Engineer: The starting design is a nanobody against a bacterial four helix bundle protein.

The target sequence is: MQDFKKLLVWQKSFDFVSAIYQHTAMYPSEEKYALISQTRRAVISISNNIAEGCGRFTQNDLVHFLQMSLGSANEVENCLLIANSLKYLSDENMNELNDRNTEIRKMMLSLIDKIRKGN

The nanobody starts as: EVQLQASGGGFVQPGGSLRLSCAASGSTSSSDYMGWFRQAPGKEREFVSAINTDDGRLSYYADSVKGRFTISRDNSKNTVYLQMNSLRAEDTATYYCAPLEYGYIDGDPDYWGQGTQVTVSS

A model of the two together, with the target as the first chain:
Amino acid sequence: MQDFKKLLVWQKSFDFVSAIYQHTAMYPSEEKYALISQTRRAVISISNNIAEGCGRFTQNDLVHFLQMSLGSANEVENCLLIANSLKYLSDENMNELNDRNTEIRKMMLSLIDKIRKGN
Amino acid sequence: EVQLQASGGGFVQPGGSLRLSCAASGSTSSSDYMGWFRQAPGKEREFVSAINTDDGRLSYYADSVKGRFTISRDNSKNTVYLQMNSLRAEDTATYYCAPLEYGYIDGDPDYWGQGTQVTVSS
Repeated sequence: MQDFKKLLVWQKSFDFVSAIYQHTAMYPSEEKYALISQTRRAVISISNNIAEGCGRFTQNDLVHFLQMSLGSANEVENCLLIANSLKYLSDENMNELNDRNTEIRKMMLSLIDKIRKGN
Repeated sequence: EVQLQASGGGFVQPGGSLRLSCAASGSTSSSDYMGWFRQAPGKEREFVSAINTDDGRLSYYADSVKGRFTISRDNSKNTVYLQMNSLRAEDTATYYCAPLEYGYIDGDPDYWGQGTQVTVSS
């Protein structure tokens, strides 16, 4: 069972990319190669690492890539906090995006736990 | 072998509502989610919705039902519910419930019981 497209956490992380792109498009243009780029790379890395893990042959490799996804989710949170502190992102929008990011992290932690306990 | 029995289907007009329930017997503790699936005649089974078995606040919906359907559960009765509002003709199908192993949406048919028929027609 290695089709990443059938994994709920991948689907949620994939949908999250669109929300990040929509909000970062409203940042000042001088951030195009700075905060905009860094935030977008981090959110793409969440779903990329999930998909990479599903392409591996061992459950240890899958867990490794899920842990890398968790790291990318932390980067997204940090980038959202920076954007909020610079007034690029309202408190309401920052909280909404970070709630979605937290949900994805919880799903990855639950999946890691199930893999370790079931195997 | 564990099977789950869906119930609560019926005939309803477009725009109407139905509430399905899924009672589990035995243990499904290896699954992260309980899910709803549906199959119309001549079509493949499709994922509808899922709810986390450990935290009932983590749920997911197929795009076709988002905003119209609500999944919930009652841990004291080991029962999962699907509230279906604003029903449309394309929601006509046999509805099944099954566990989702590790959060995959292509559930194992060995867990699917007879299902419950939902018919939406004017």

How does it sit?

Analyst: Every structure and binding effect here is predicted by computation, and none is measured. Numbering runs sequentially along each chain, with no antibody scheme.

The nanobody spans two stretches of the target. Near the target's N-terminus, CDR3 residues Gly103 and Ile105 form backbone-to-backbone hydrogen bonds with Leu8 and Lys6, respectively. The binder's Tyr104 lies against Met1, Lys6 and Leu7, and its Asp106 forms a salt bridge with Lys6. Target Leu8 is surrounded by the binder's Tyr33, Phe47, Tyr60 and Ile105, with Tyr60 also hydrogen bonding to Gln11.

On the target's C-terminal helix, the binder's Leu58 rests on Glu103, its Tyr102 covers Leu111 and Lys114, and its Asp32 pairs with Lys114.

Engineer: What does I105L do in the first round?

Analyst: Computed binding goes down. In CDR3, Ile105 holds target Lys6 through its backbone and packs against Lys6 and Leu8. With leucine, the nanobody has no reliable placement. Moving the side chain's branch point may disturb the fit here, but there are no new contacts to confirm that. The starting design remains the parent sequence.

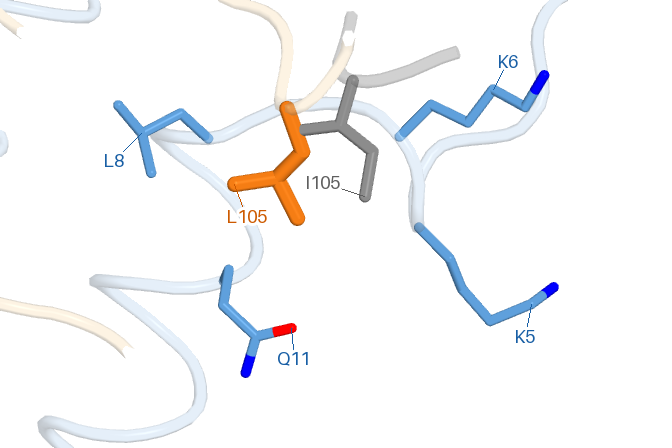
I105L beside target Lys5, Lys6, Leu8 and Gln11, with the old side chain gray, the new one orange and target residues blue. Dashes in these pictures mark polar contacts in a single prediction; a bond that most other predictions lack is treated as absent in the text.

Engineer: And G103N, in the same loop?

Analyst: This variant is expected to be a weaker binder and is dropped. Gly103 hydrogen bonds to the backbone of target Leu8, while the asparagine version yields no trustworthy pose. Having no side chain probably lets glycine bring the two backbones close.

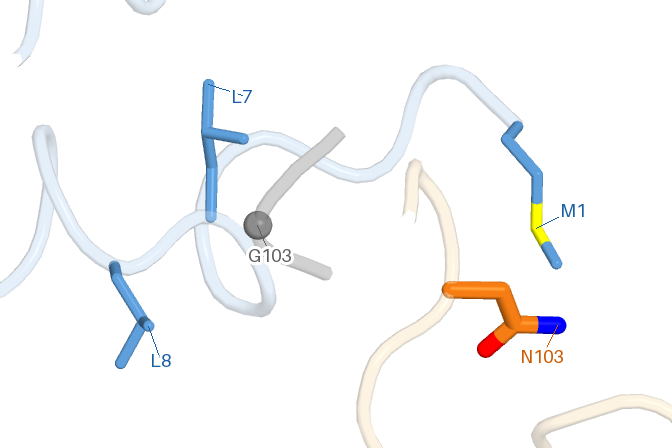
G103N laid onto the earlier design's pose, near target Met1, Leu7 and Leu8.

Engineer: What about S30G in CDR1?

Analyst: Computed binding stays about level. Serine and glycine both just graze target Lys114, so the hydroxyl seems to contribute little. The parent sequence keeps Ser30.

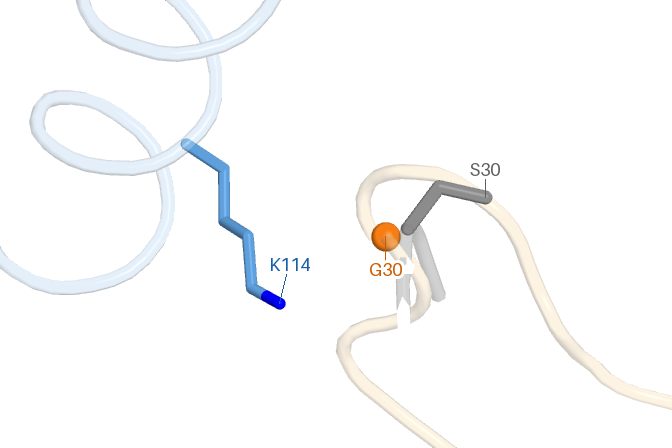
S30G next to target Lys114.

Engineer: How does L100N fare?

Analyst: It lowers computed binding and is set aside. Leu100 in CDR3 only brushes target Leu8, yet asparagine leaves the pose uncertain. A polar amide may be a poor neighbor for that hydrophobic side chain, or Leu100 may help shape its own loop.

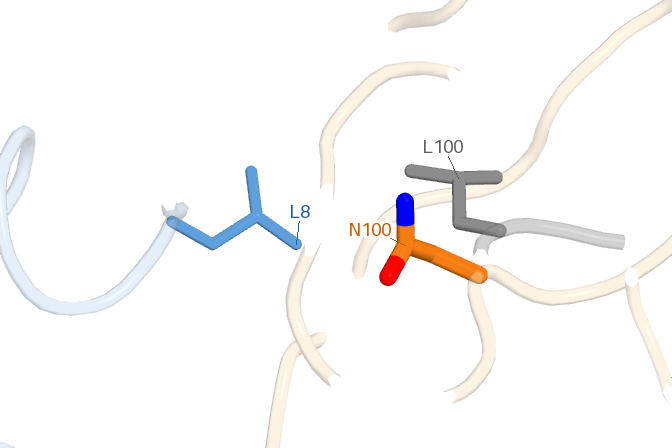
L100N with target Leu8.

Engineer: Next is L58F, in CDR2.

Analyst: Computed binding goes up. Leu58 packs against target Glu103 alone, whereas phenylalanine also reaches Asp99. Even acidic residues have nonpolar carbons, and a broad ring plausibly covers more of them. Elsewhere, the binder's Asp32 gains a hydrogen bond to target Ser110. This variant becomes the parent sequence.

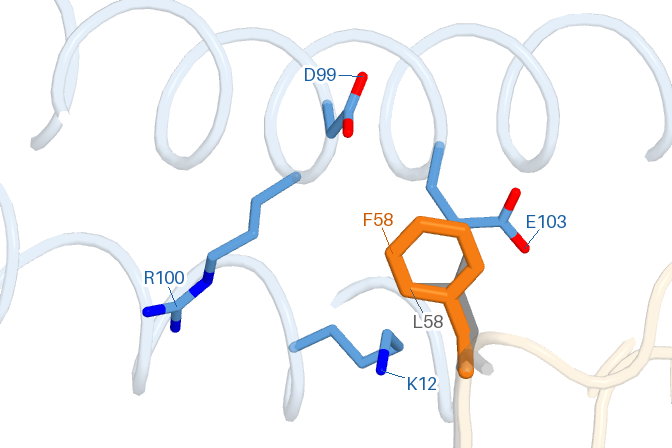
L58F with target Lys12, Asp99, Arg100 and Glu103, the old binder laid onto the new pose.

Engineer: What happens with D32F?

Analyst: The result is expected to be a much weaker binder. Asp32 in CDR1 has the hydrogen bond to target Ser110 and a salt bridge to Lys114. Phenylalanine can make neither, and no dependable pose emerges. The stiff, bulky ring may be hard to accommodate against this helix. Asp32 stays.

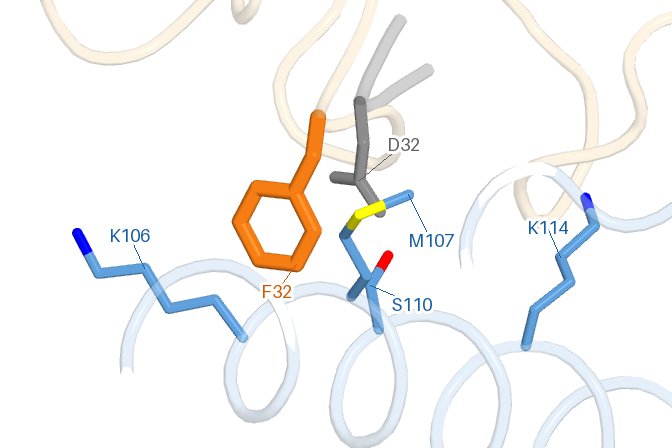
D32F among target Lys106, Met107, Ser110 and Lys114.

Engineer: And Y102N, back in CDR3?

Analyst: There is little change in computed binding. Tyr102 packs against target Leu111 and Lys114 and hydrogen bonds to the backbone of Asn119. Asparagine only skims Leu7, Leu111 and Lys114, so the ring's contacts appear dispensable in this design. With no gain, the parent sequence keeps tyrosine.

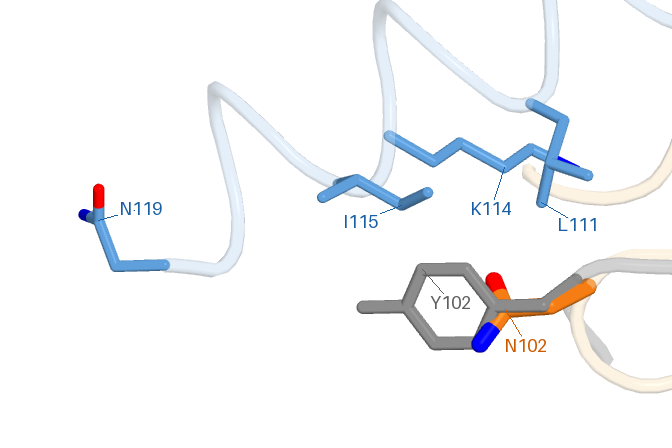
Y102N near target Leu111, Lys114, Ile115 and Asn119.

Engineer: This round repeats I105L, now with Phe58 present. What comes of it?

Analyst: This time computed binding goes up. In the current parent sequence, Ile105 packs only against target Lys6. Leucine keeps that contact and the backbone hydrogen bond, and it also reaches Leu8, a natural hydrophobic partner.

The only sequence difference from the first round is Phe58, which may settle the nanobody in a position that suits leucine. A mutation's effect can depend on the rest of the binder. Leu105 is carried forward.

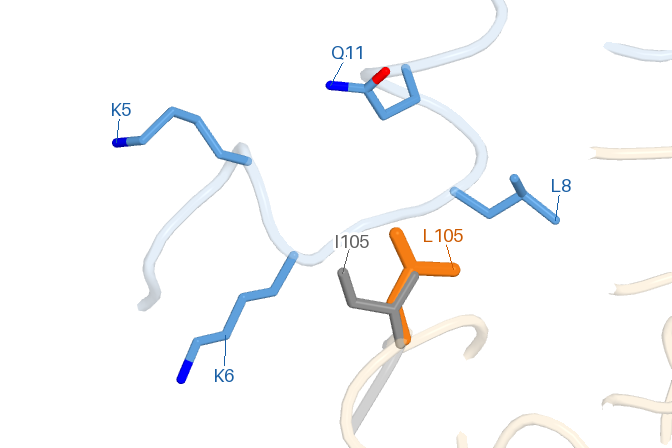
I105L with target Lys5, Lys6, Leu8 and Gln11.

Engineer: What does T53I do in CDR2?

Analyst: Computed binding drops sharply, so the mutation is discarded. Thr53 has no consistent contact with the target, and the isoleucine variant cannot be placed with confidence. Contacts don't explain this, though threonine's small size or its hydroxyl may support the loop's shape.

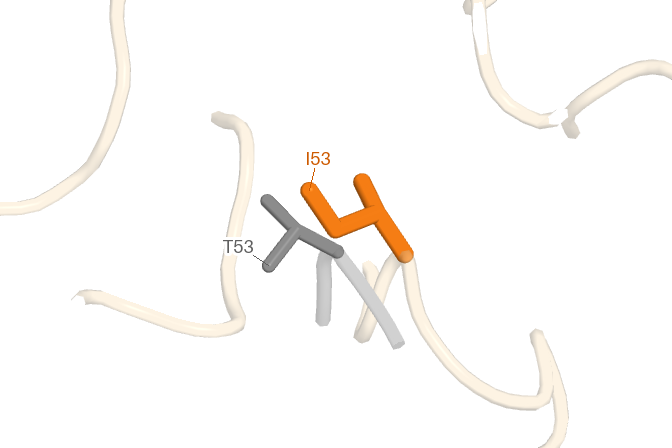
T53I, with no target residue close enough to be drawn.

Engineer: How about Y104R?

Analyst: That gives what is expected to be a stronger binder. Tyr104 in CDR3 hydrogen bonds to target Gln2 and packs against Gln2, Lys6 and Leu7. Arginine retains just the hydrogen bond, which suits its long, polar side chain. Salt bridges also disappear elsewhere, from binder Asp54 to target Lys106 and from binder Asp106 to target Lys6.

The contacts therefore don't account for the gain. Arg104 joins Phe58 and Leu105 in the parent sequence.

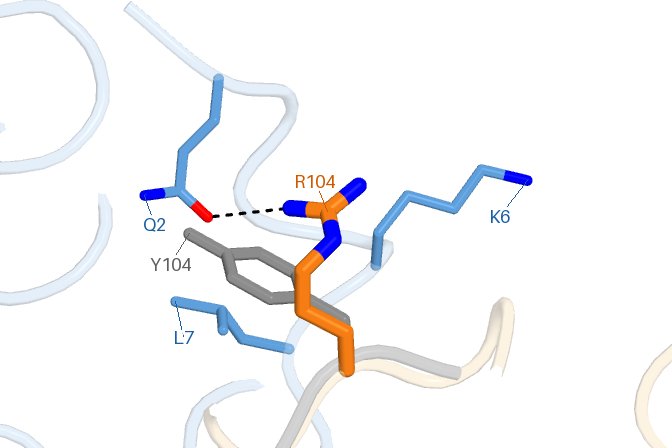
Y104R beside target Gln2, Lys6 and Leu7.

Engineer: What follows from Y102F?

Analyst: Computed binding is essentially unchanged. Both rings lie against target Leu111 and Lys114, suggesting that the hydroxyl matters little. Tyr102 is retained.

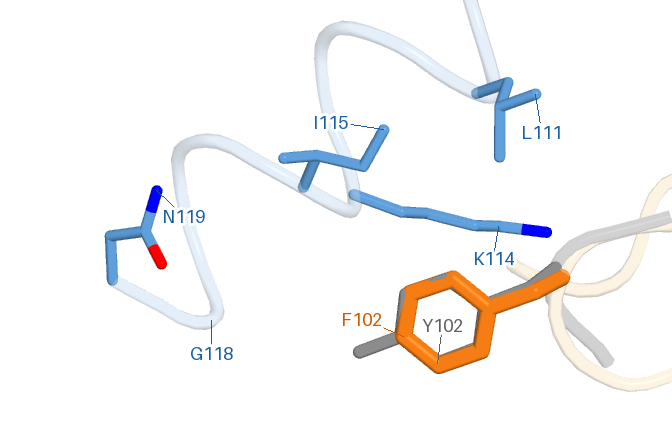
Y102F with target Leu111, Lys114, Ile115, Gly118 and Asn119.

Engineer: And D32M?

Analyst: It should bind about as well as the parent sequence, by prediction. Methionine trades aspartate's hydrogen bond to target Ser110 for packing against Lys106, Met107 and Ser110, while the binder's Glu101 picks up a salt bridge to Lys114.

These changes may offset each other. Position 32 evidently needs no negative charge here, and a flexible chain may fit where phenylalanine's ring did not. The parent sequence still keeps Asp32.

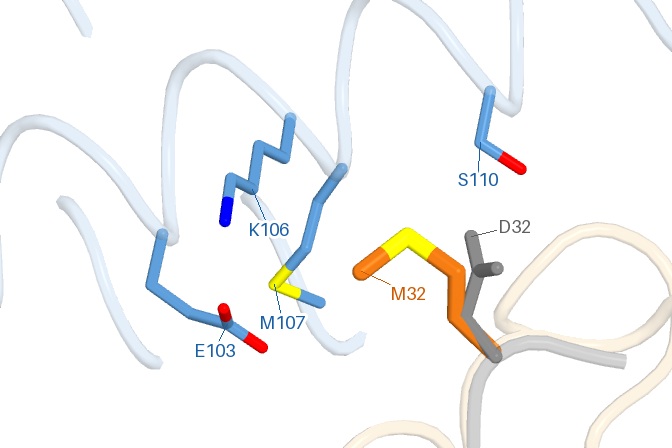
D32M near target Glu103, Lys106, Met107 and Ser110.

Engineer: What if F58L restores the original leucine?

Analyst: Computed binding goes down a long way. Phe58 now lies across target Asp99, Arg100 and Glu103, and with leucine the pose becomes unreliable. This echoes the first round, which also combined Leu58 with Leu105, and supports the idea that the ring steadies this arrangement. Phe58 stays.

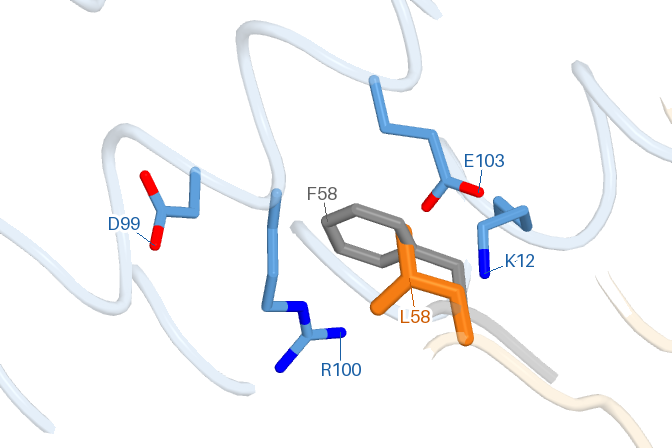
F58L with target Lys12, Asp99, Arg100 and Glu103.

Engineer: What is the effect of Y102I?

Analyst: A far weaker binder is expected, and the mutation is not kept. Isoleucine packs against target Leu111 and Lys114 just as tyrosine does, and binder Asp54 even regains its salt bridge to Lys106, so the contacts offer no explanation. Since phenylalanine and, earlier, asparagine are tolerated, one possibility is that branching right next to the backbone strains CDR3.

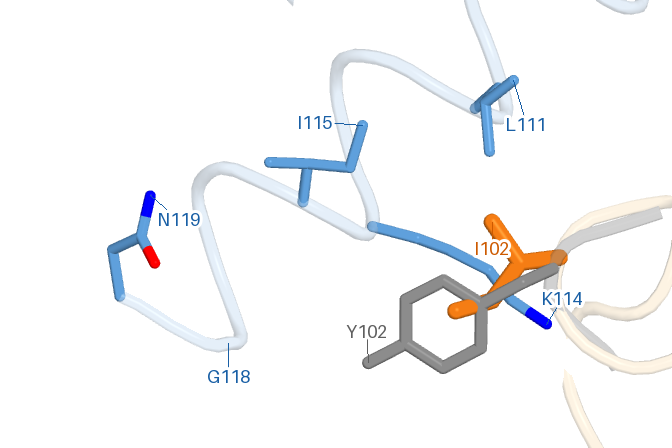
Y102I near target Leu111, Lys114, Ile115, Gly118 and Asn119.

Engineer: How does L100W turn out?

Analyst: Computed binding falls steeply. Leu100 packs against target Leu8 in this parent sequence, and tryptophan leaves no convincing pose. Taken with the asparagine result, this suggests the position needs both nonpolar character and moderate size. Leucine remains.

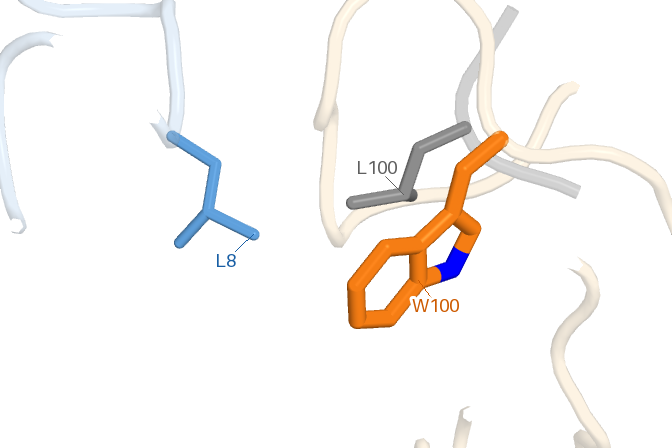
L100W next to target Leu8.

Engineer: What about Y33H in CDR1?

Analyst: It is expected to be a considerably weaker binder. Tyr33 links both stretches of the target, packing against Leu8, Glu103 and Met107 and hydrogen bonding to Glu103. Histidine keeps that bond, adds one to Lys12 and still touches Leu8 and Met107, but it no longer packs against Glu103. The smaller, more polar ring probably fills the space less well, and the added bond does not compensate. Tyr33 is kept.

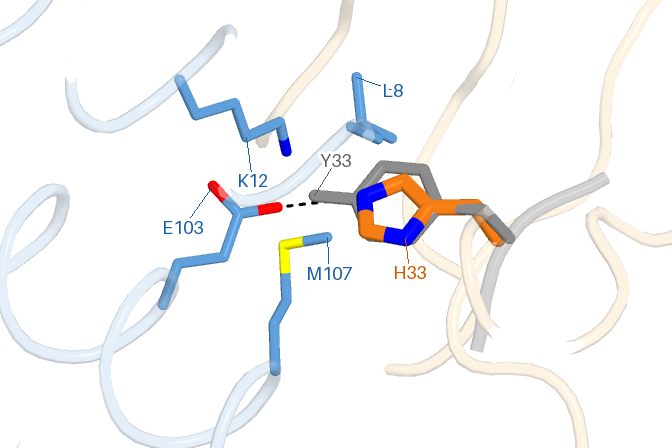
Y33H among target Leu8, Lys12, Glu103 and Met107.

Engineer: And Y33E?

Analyst: Here computed binding goes down heavily, and the parent sequence stands. Of tyrosine's contacts, glutamate keeps only target Leu8, and the binder's Phe58 also loses its packing against Arg100. A negative charge is likely unwelcome near target Glu103 and the hydrophobic Met107. Both replacements point to the value of a large aromatic ring.

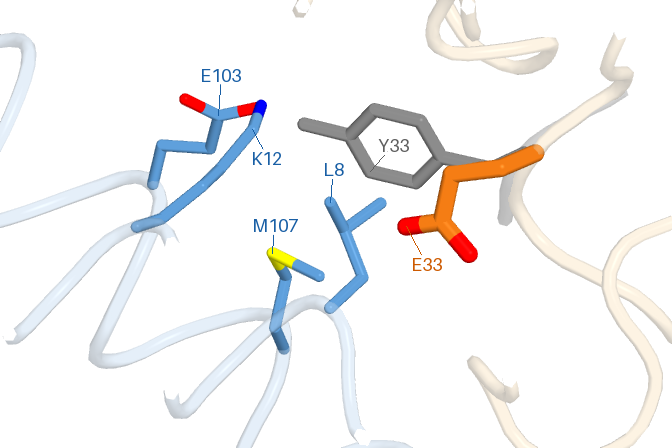
Y33E with target Leu8, Lys12, Glu103 and Met107.

Engineer: Which design comes out best overall?

Analyst: The one carrying L58F+Y104R+I105L. It is expected to be a much stronger binder than the starting design, although its predicted interface is only moderately confident.

Its sequence is: EVQLQASGGGFVQPGGSLRLSCAASGSTSSSDYMGWFRQAPGKEREFVSAINTDDGRFSYYADSVKGRFTISRDNSKNTVYLQMNSLRAEDTATYYCAPLEYGRLDGDPDYWGQGTQVTVSS

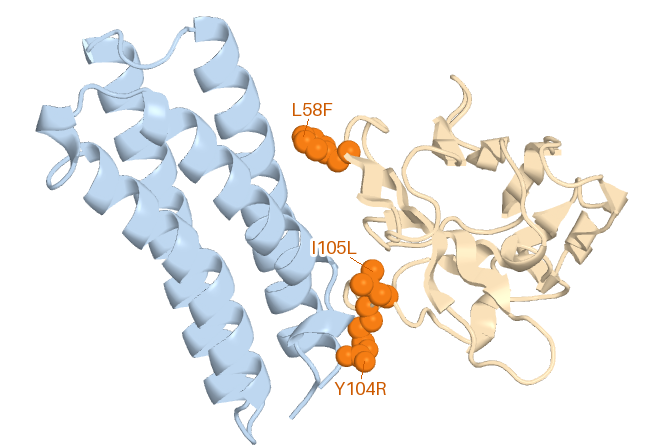
The whole final complex, with the target pale blue, the binder pale orange and side chains that differ from the start as orange spheres.

Engineer: So what does this target want from a binder?

Analyst: The predictions favor a nonpolar surround for target Leu8, supplied by the binder's Tyr33, Tyr60, Leu100 and Leu105, along with CDR3 backbone bonds to Lys6 and Leu8. That calls for glycine at binder position 103, a medium-sized hydrophobic residue at 100, and leucine at 105 provided Phe58 is present. Arginine is preferred over tyrosine at 104, facing target Gln2.

Along the C-terminal helix, they favor large aromatic rings on the binder: Tyr33 against Glu103 and Met107, and Phe58 across Asp99, Arg100 and Glu103. Binder Arg57 also forms a salt bridge with Asp99, though no mutation tests it.

There is more freedom at binder position 30, at 32, which takes aspartate or methionine, and at 102, which takes tyrosine, phenylalanine or asparagine. The predictions argue against phenylalanine at 32, histidine or glutamate at 33, isoleucine at 53 or 102, asparagine or tryptophan at 100, asparagine at 103, and a return to leucine at 58.